The target is a LexA repressor DNA-binding domain-containing protein from unclassified Candidatus Omnitrophota.

Target sequence: MGNNHLTHRQAQIYNFLKEYFSKNRKSPYLKEIQAACAINSHKSVIDKLVALERKGYIKRKLNKHRSIRLLARKEETIAP

Starting antibody Fv, with heavy (HC) and light (LC) chains each numbered sequentially: VH: EVQLVQSGAELKKPGESLKISCKASGYDSILLTIVWVRQMPGEGLEWMGSIAPLISLKRYSLSFEGRVTFSVDKSTTTAYLQWSSLKVSDSAIYYCARATEASDDSLVIDPWGQGTLVTVSS VL: DIVMTQSPSSLSASVGDRVTITCRASQSISNYLNWYQQKPGKAPKVLIYAADNLQSGIPSRFSGSGSGSHFTLTISSLQPEDFATYYCQEYFFGEPFTFGQGTKVEIK

Co-folded model of the target and the binder:
Amino acid sequence: MGNNHLTHRQAQIYNFLKEYFSKNRKSPYLKEIQAACAINSHKSVIDKLVALERKGYIKRKLNKHRSIRLLARKEETIAP
Amino acid sequence: EVQLVQSGAELKKPGESLKISCKASGYDSILLTIVWVRQMPGEGLEWMGSIAPLISLKRYSLSFEGRVTFSVDKSTTTAYLQWSSLKVSDSAIYYCARATEASDDSLVIDPWGQGTLVTVSS
Amino acid sequence: DIVMTQSPSSLSASVGDRVTITCRASQSISNYLNWYQQKPGKAPKVLIYAADNLQSGIPSRFSGSGSGSHFTLTISSLQPEDFATYYCQEYFFGEPFTFGQGTKVEIK
Repeated sequence: MGNNHLTHRQAQIYNFLKEYFSKNRKSPYLKEIQAACAINSHKSVIDKLVALERKGYIKRKLNKHRSIRLLARKEETIAP
Repeated sequence: EVQLVQSGAELKKPGESLKISCKASGYDSILLTIVWVRQMPGEGLEWMGSIAPLISLKRYSLSFEGRVTFSVDKSTTTAYLQWSSLKVSDSAIYYCARATEASDDSLVIDPWGQGTLVTVSS
Repeated sequence: DIVMTQSPSSLSASVGDRVTITCRASQSISNYLNWYQQKPGKAPKVLIYAADNLQSGIPSRFSGSGSGSHFTLTISSLQPEDFATYYCQEYFFGEPFTFGQGTKVEIK
């Protein structure tokens, strides 16, 4: 995969995903990600998830609810 | 367009409870992240914490944890700030506001409610 | 925690003056900084986001600059309606949000 540095907002989503999976056995709905990270636009949350997938942090299925999966092999460098 | 309308001014005595409201209206209100901000008389803005009602996420600043409670009634899209026992030092203006993106990688606090003046005196 | 320090704490200036307010962060926060204006008796409103982006509807005499740990709000020609208190606010980690202590601008 390419450059795996996350922007601060991308890192916030990734951290939420890790916490959500740790507490649940399923991926969150997009609306839950939006609420947790103060993302008011559906397009904005999708663009950030696309970036996370491109950078190798997650996999997801297009137009499927609860389809996000974490990729466990990345060294995590999270920009504060 | 999102609007936040807060309940009116309160005059209370020490030891009394209080619950003030922040009603959200406008597009996509249920996704709001509501922040609470205190402004003591003649002083600056102080972040108290936030609530994201869809996922029941609450965050409190250390200064306010255990002293106030945030809640939301989703059916009326109304956020609440409450005290179980007011102190004179709780006298302040309390704002609710929305945390939202201004661009792809930016957050702002916008809009703000008009503020609720709380005066606690014996 | 990030500490935001504004200077000056207050200033007096005449209509037409160029006013400069600075905000210093205790660590680098890139450009994750906003500026707000609060007039007496009113809620704050955002002026500048992401250090140097003017919010829609804000007059062009307001501008922001800086990155890292040193930021500046400039009013190029002070107007009577600019009598207010100005706050910087960081969002580097998202929440918590930290405000500077404020800068009160008074008209001479």

Every structure and binding outcome here is an in silico prediction, not a measurement.

## Step 1: HC E101Y/L107Y

HC E101, in CDR-H3, forms salt bridges with target R9 and K48, hydrogen-bonds to S44 and packs against R9 and I39. Nearby HC L107 also rests on R9. What is modeled here is a tyrosine at both positions, and it appears to impair binding.

The variant has no reliable pose. Losing an acid between two basic side chains is a plausible cause, though either ring could also crowd the site. The starting design remains the reference.

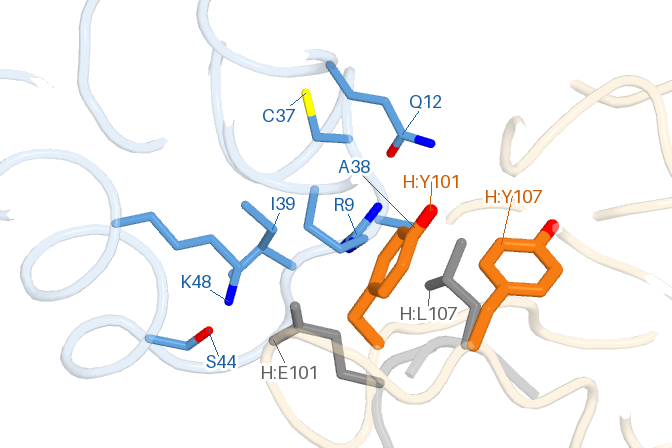
HC E101Y/L107Y laid onto the reference pose near target R9, I39, S44 and K48, with old side chains gray, new ones orange and target residues blue. Throughout, dashed lines are the polar contacts of just the one model drawn; the text follows the consensus of the predictions, so the two can differ.

## Step 2: LC F92Y

LC F92, in CDR-L3, packs against target H8 and P80. What LC F92Y does to predicted binding is essentially nothing.

The tyrosine stays against H8 and adds a backbone hydrogen bond to it, while the P80 contact and HC L107's packing on R9 drop out. These changes may simply cancel, and the reference stands.

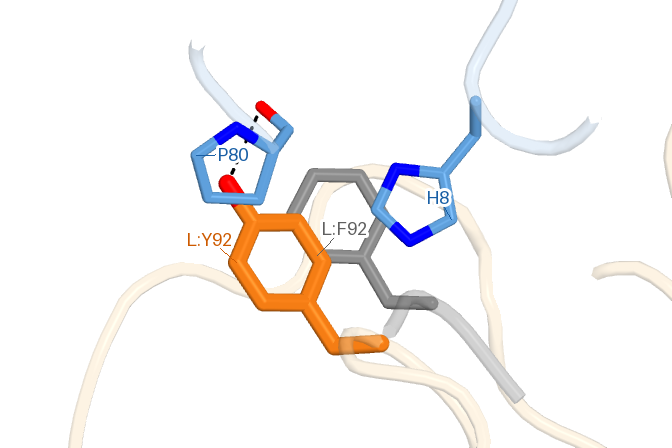
LC F92Y with target H8 and P80.

## Step 3: HC D104E and LC F93Y

HC D104 holds target K48 through a salt bridge and a backbone hydrogen bond, and the backbone of LC F93 bonds to Q12. What HC D104E with LC F93Y does, basically, is leave modeled binding as it was.

The glutamate keeps only the backbone bond, and the tyrosine just brushes H8 and Q12. Neither lost interaction seems essential, but neither mutation is kept.

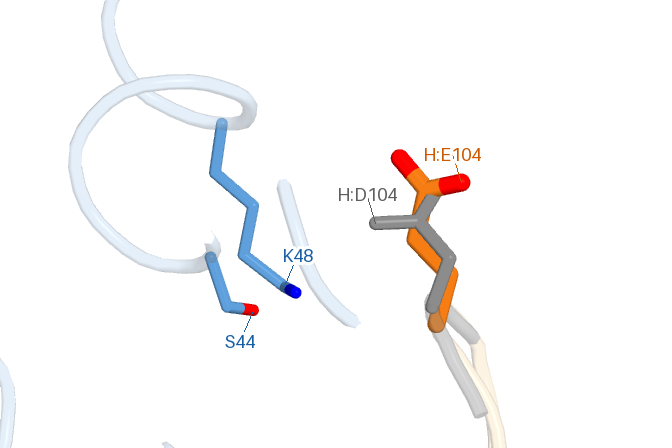
HC D104E with target S44 and K48.

## Step 4: HC L54R/R98Y

HC L54, in CDR-H2, lies against the target helix at K31, E32 and A35, while HC R98 has no lasting target contact. The binder is changed by HC L54R/R98Y, and what follows for predicted binding is impairment.

No convincing pose emerges, and the pair is dropped. Arginine may be a poor substitute for compact packing beside target K31, or replacing HC R98 may disturb the base of CDR-H3.

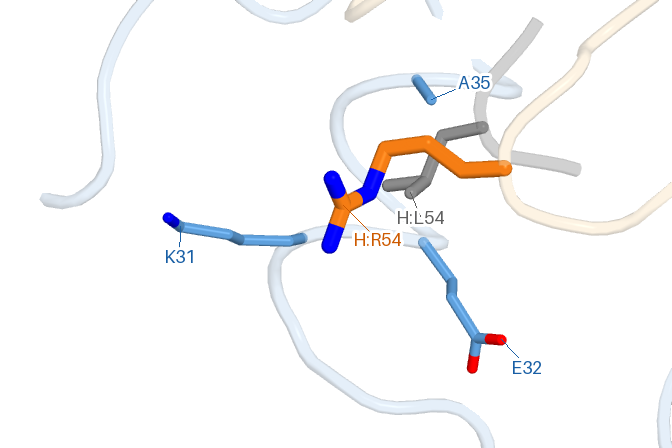
HC L54R with target K31, E32 and A35.

## Step 5: HC A52R/I55V

HC A52 grazes target A35, and HC I55 packs against F16, E32 and A36. The HC A52R/I55V change decreases the binder's predicted affinity.

The model cannot place this variant with confidence. Arginine may not fit where alanine already reaches the helix, and valine offers less nonpolar surface. The reference is unchanged.

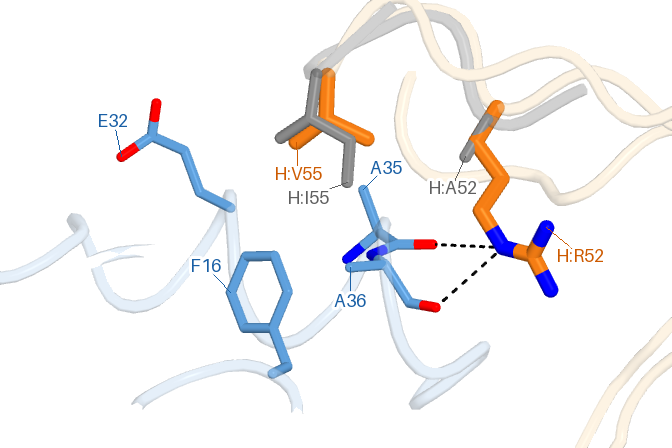
HC A52R/I55V with target F16, E32, A35 and A36.

## Step 6: HC D105G and LC F92L

HC D105 lightly touches target T7, H8 and R9, and LC F92 sits on H8 and P80. If we introduce HC D105G and LC F92L, what we expect to see is looser binding.

With no dependable pose, the cause is uncertain. Glycine removes a negative charge near R9 and could make CDR-H3 too flexible, but the leucine may contribute too. Both are discarded.

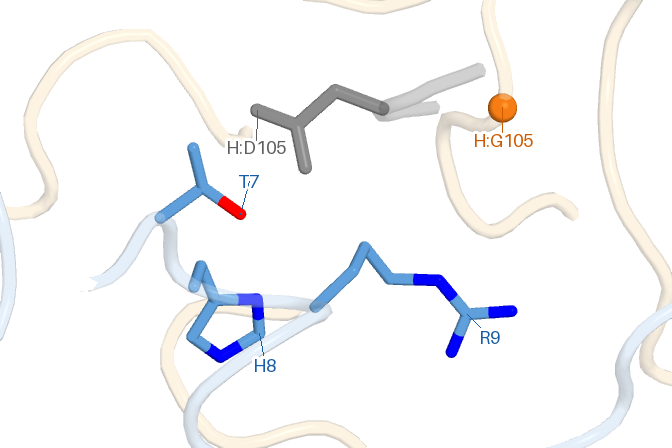
HC D105G with target T7, H8 and R9.

## Step 7: HC L107G and LC G94A

HC L107 packs on target R9, and LC G94 makes only glancing contact with Q12. Modeling HC L107G with LC G94A appears to weaken binding.

The complex does not settle into a clear arrangement. Glycine strips away the side chain that cushions R9, while alanine may restrict a bend in CDR-L3. Either could matter, and the reference stays.

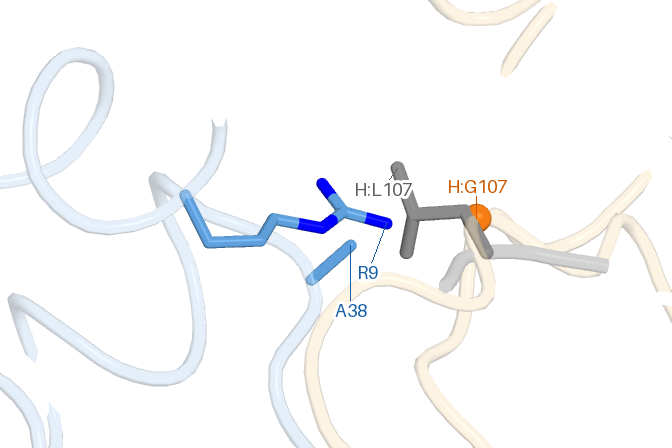
HC L107G with target R9 and A38.

## Step 8: HC T33V and LC F92N

HC T33, in CDR-H1, hydrogen-bonds to the backbone of target A35, and LC F92 covers H8 and P80. Relative to the reference, HC T33V with LC F92N does almost nothing to predicted binding.

Valine gives up the hydrogen bond but packs on A38, and asparagine scarcely reaches H8. The pair is not kept, but it suggests that LC 92 can do without an aromatic ring.

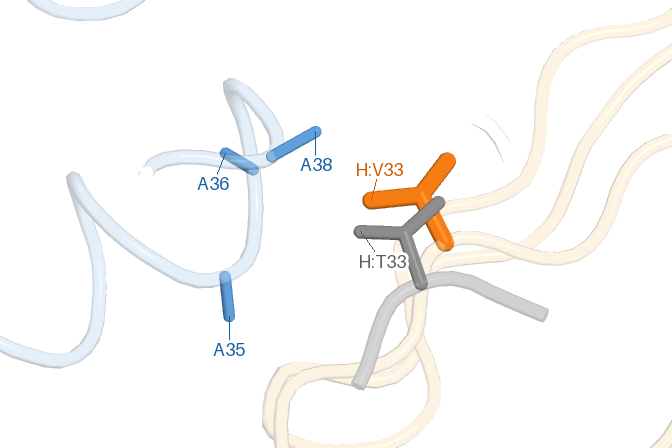
HC T33V with target A35, A36 and A38.

## Step 9: HC T33F/L54W

HC T33 bonds to the target's A35 backbone, and HC L54 packs on K31, E32 and A35. What HC T33F/L54W does in the model is reduce binding.

No trustworthy pose is found. Two large rings aimed at the same stretch of helix probably need more room than there is. The reference holds.

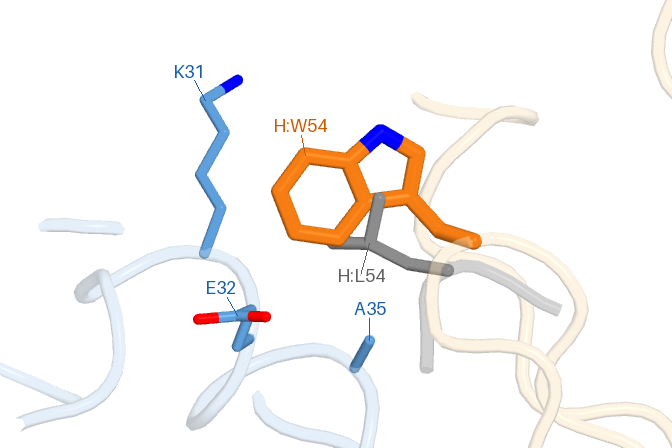
HC L54W with target K31, E32 and A35.

## Step 10: HC L54N/I55V

Together, HC L54 and I55 cover target F16, K31, E32, A35 and A36. They are changed by HC L54N/I55V, and the predicted result is weaker binding.

The placement is again uncertain, and the pair is set aside. Making one side chain polar and the other shorter likely erodes the hydrophobic face that CDR-H2 presents.

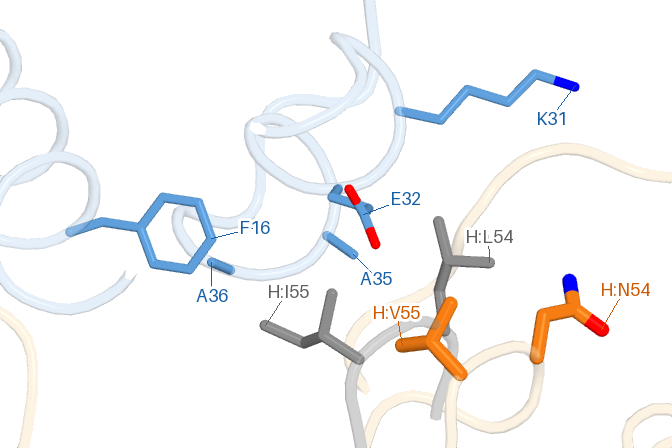
HC L54N/I55V laid onto the reference pose, with target F16, K31, E32, A35 and A36.

## Step 11: HC T33N and LC F92S

HC T33 has its hydrogen bond to the target's A35 backbone, and LC F92 its packing on H8 and P80. Combining HC T33N with LC F92S increases predicted affinity.

Asparagine bonds to the backbone of both A35 and A36 and packs on A38. Its amide seems well suited to the exposed carbonyls at a helix end. The serine makes no persistent contact, and elsewhere HC R59 gains a salt bridge with target E19. Credit cannot be split between the mutations, and both enter the new reference.

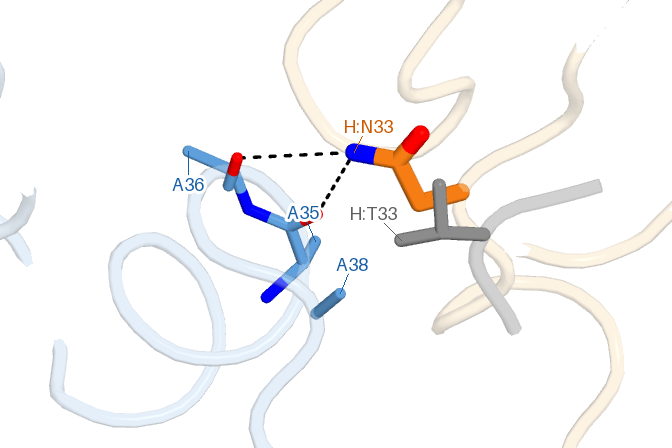
HC T33N with target A35, A36 and A38.

## Step 12: HC A99L and LC E95L

HC A99 only skims target A38, and LC E95 has no regular contact with the target. If we introduce HC A99L and LC E95L, the model shows tighter binding.

HC L99 now packs on A38, plausibly filling space beside that small side chain. LC L95 still makes no steady contact, so any contribution is presumably indirect. This variant becomes the reference.

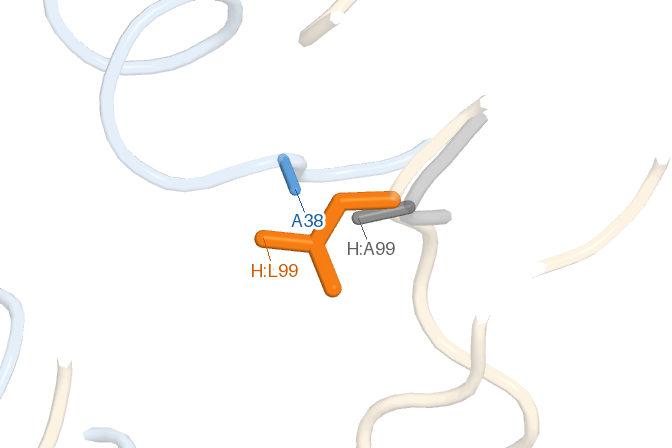
HC A99L with target A38.

## Step 13: HC L31D/D104W

HC L31 packs on target K31, and HC D104 has its salt bridge and backbone bond to K48. What is modeled in this case is HC L31D/D104W, and it appears to impair binding severely.

The variant lacks a credible pose and is dropped. An aspartate near a lysine looks attractive, but it sacrifices nonpolar packing, while tryptophan puts bulk in place of charge near K48. The two may compound each other.

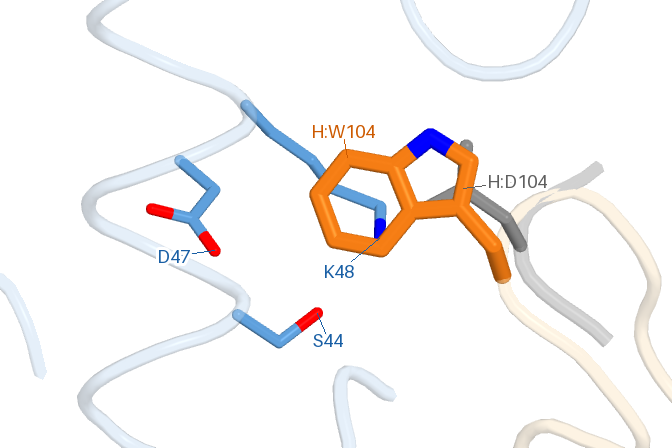
HC D104W with target S44, D47 and K48.

## Step 14: HC I55V/R59T

In the current reference, HC I55 packs on target F16 and E32, and HC R59 pairs with E19. What HC I55V/R59T does to predicted binding is reduce it.

Valine touches E32 and A36 but no longer F16, threonine loses the salt bridge, and HC L57 comes off A36. Every variant containing HC I55V has fared worse, although it never appears alone. The reference is retained.

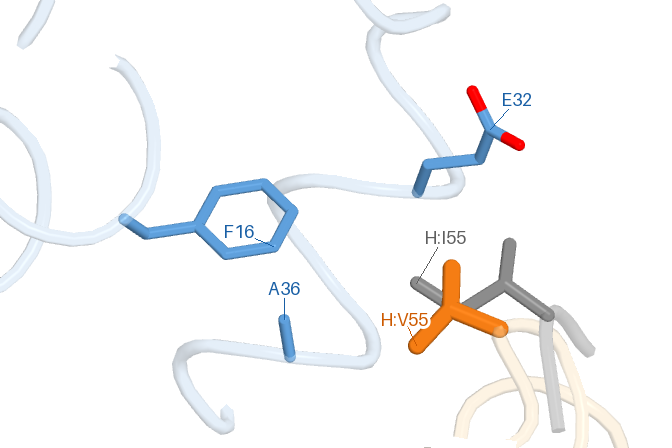
HC I55V with target F16, E32 and A36.

## Step 15: HC D104E

HC D104 engages target K48 through both side chain and backbone. On its own, HC D104E leaves predicted binding about where it was.

As in step 3, the salt bridge goes and the backbone bond stays, which suggests that this particular charge pair adds little. The reference keeps its aspartate.

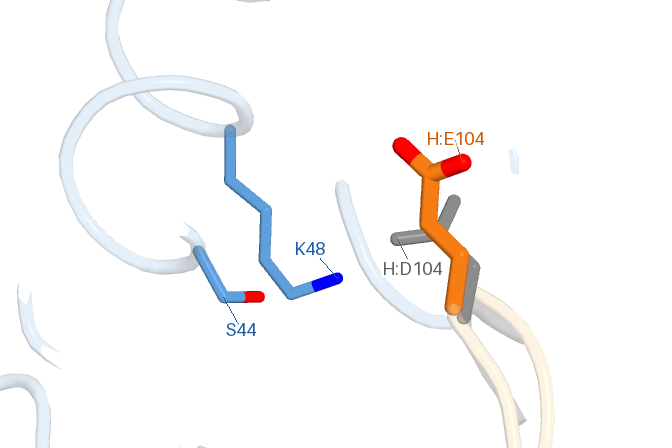
HC D104E with target S44 and K48.

## Step 16: HC P53I

HC P53 sits in CDR-H2 with no consistent target contact. The binder is changed by HC P53I, and what follows is enhanced binding in the model.

Isoleucine makes no steady contact either, so its contacts do not explain the gain. Removing proline's backbone constraint may let neighboring residues settle better against the target. The mutation joins the reference.

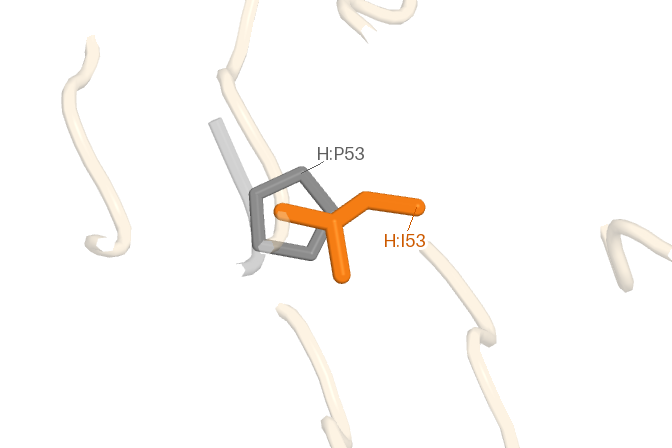
HC P53I, with no target residue close enough to be drawn.

## Step 17: HC L31I/D104W

HC L31 packs on target K31, and HC D104 now holds K48 by its backbone bond alone. The HC L31I/D104W change lowers predicted affinity.

Isoleucine reaches K31 and Q34, and tryptophan packs on D47 and K48 while keeping the backbone bond. HC D28 gains a salt bridge with K31, and HC E101 bonds to S44 but stops packing on R9. That loss might outweigh the additions, though the contacts give no clear answer. The pair is not kept.

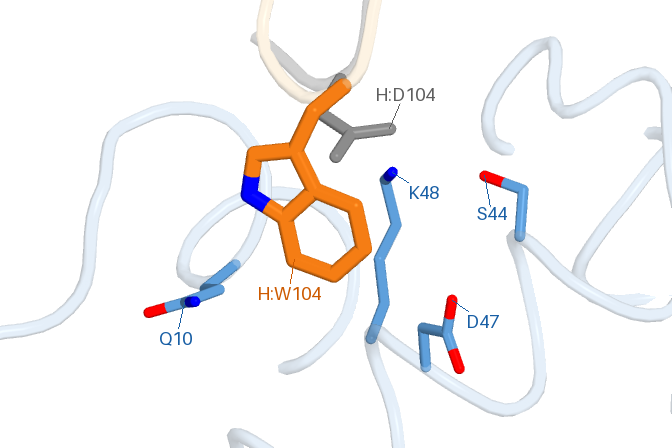
HC D104W with target Q10, S44, D47 and K48.

## What this target wants

The best design is the reference from step 16, carrying HC T33N/P53I/A99L and LC F92S/E95L. It is predicted to bind far better than the start, with moderate confidence in the modeled interface.

Final sequence: VH: EVQLVQSGAELKKPGESLKISCKASGYDSILLNIVWVRQMPGEGLEWMGSIAILISLKRYSLSFEGRVTFSVDKSTTTAYLQWSSLKVSDSAIYYCARLTEASDDSLVIDPWGQGTLVTVSS VL: DIVMTQSPSSLSASVGDRVTITCRASQSISNYLNWYQQKPGKAPKVLIYAADNLQSGIPSRFSGSGSGSHFTLTISSLQPEDFATYYCQEYSFGLPFTFGQGTKVEIK

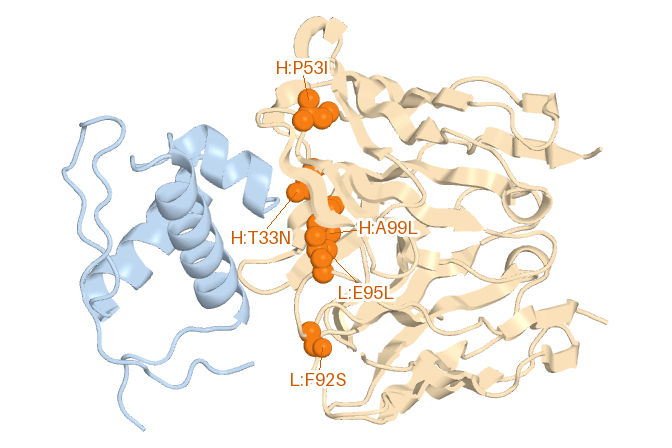
The whole final complex, with the target pale blue, the binder pale orange and side chains that differ from the start as orange spheres.

The predictions favor medium-sized aliphatic side chains at HC 31, 54, 55 and 57, covering target F16, K31, E32, A35 and A36, with a small alanine at HC 52. At the end of the target's K31 to A36 helix, they favor asparagine at HC 33 for backbone hydrogen bonds and leucine at HC 99 against A38. Isoleucine is preferred to proline at HC 53, the only gain traced to a single mutation.

The favored charge pattern puts HC E101 between target R9 and K48, and HC R59 opposite E19. HC D105 and L107 also engage R9, HC T100 bonds to N40, and either acid serves at HC 104. On the light chain, Y32 packs on target H8, and the backbones of Y91 and S92 bond to it in the final model, so LC 92 needs no large side chain.

The predictions argue against bulky residues at HC 33, 52, 54 and 104, glycine at HC 105 or 107, losing the charge at HC 59 or 101, and making the CDR-H2 hydrophobic patch smaller or more polar. These warnings all come from paired mutations, so each is tentative for any one position.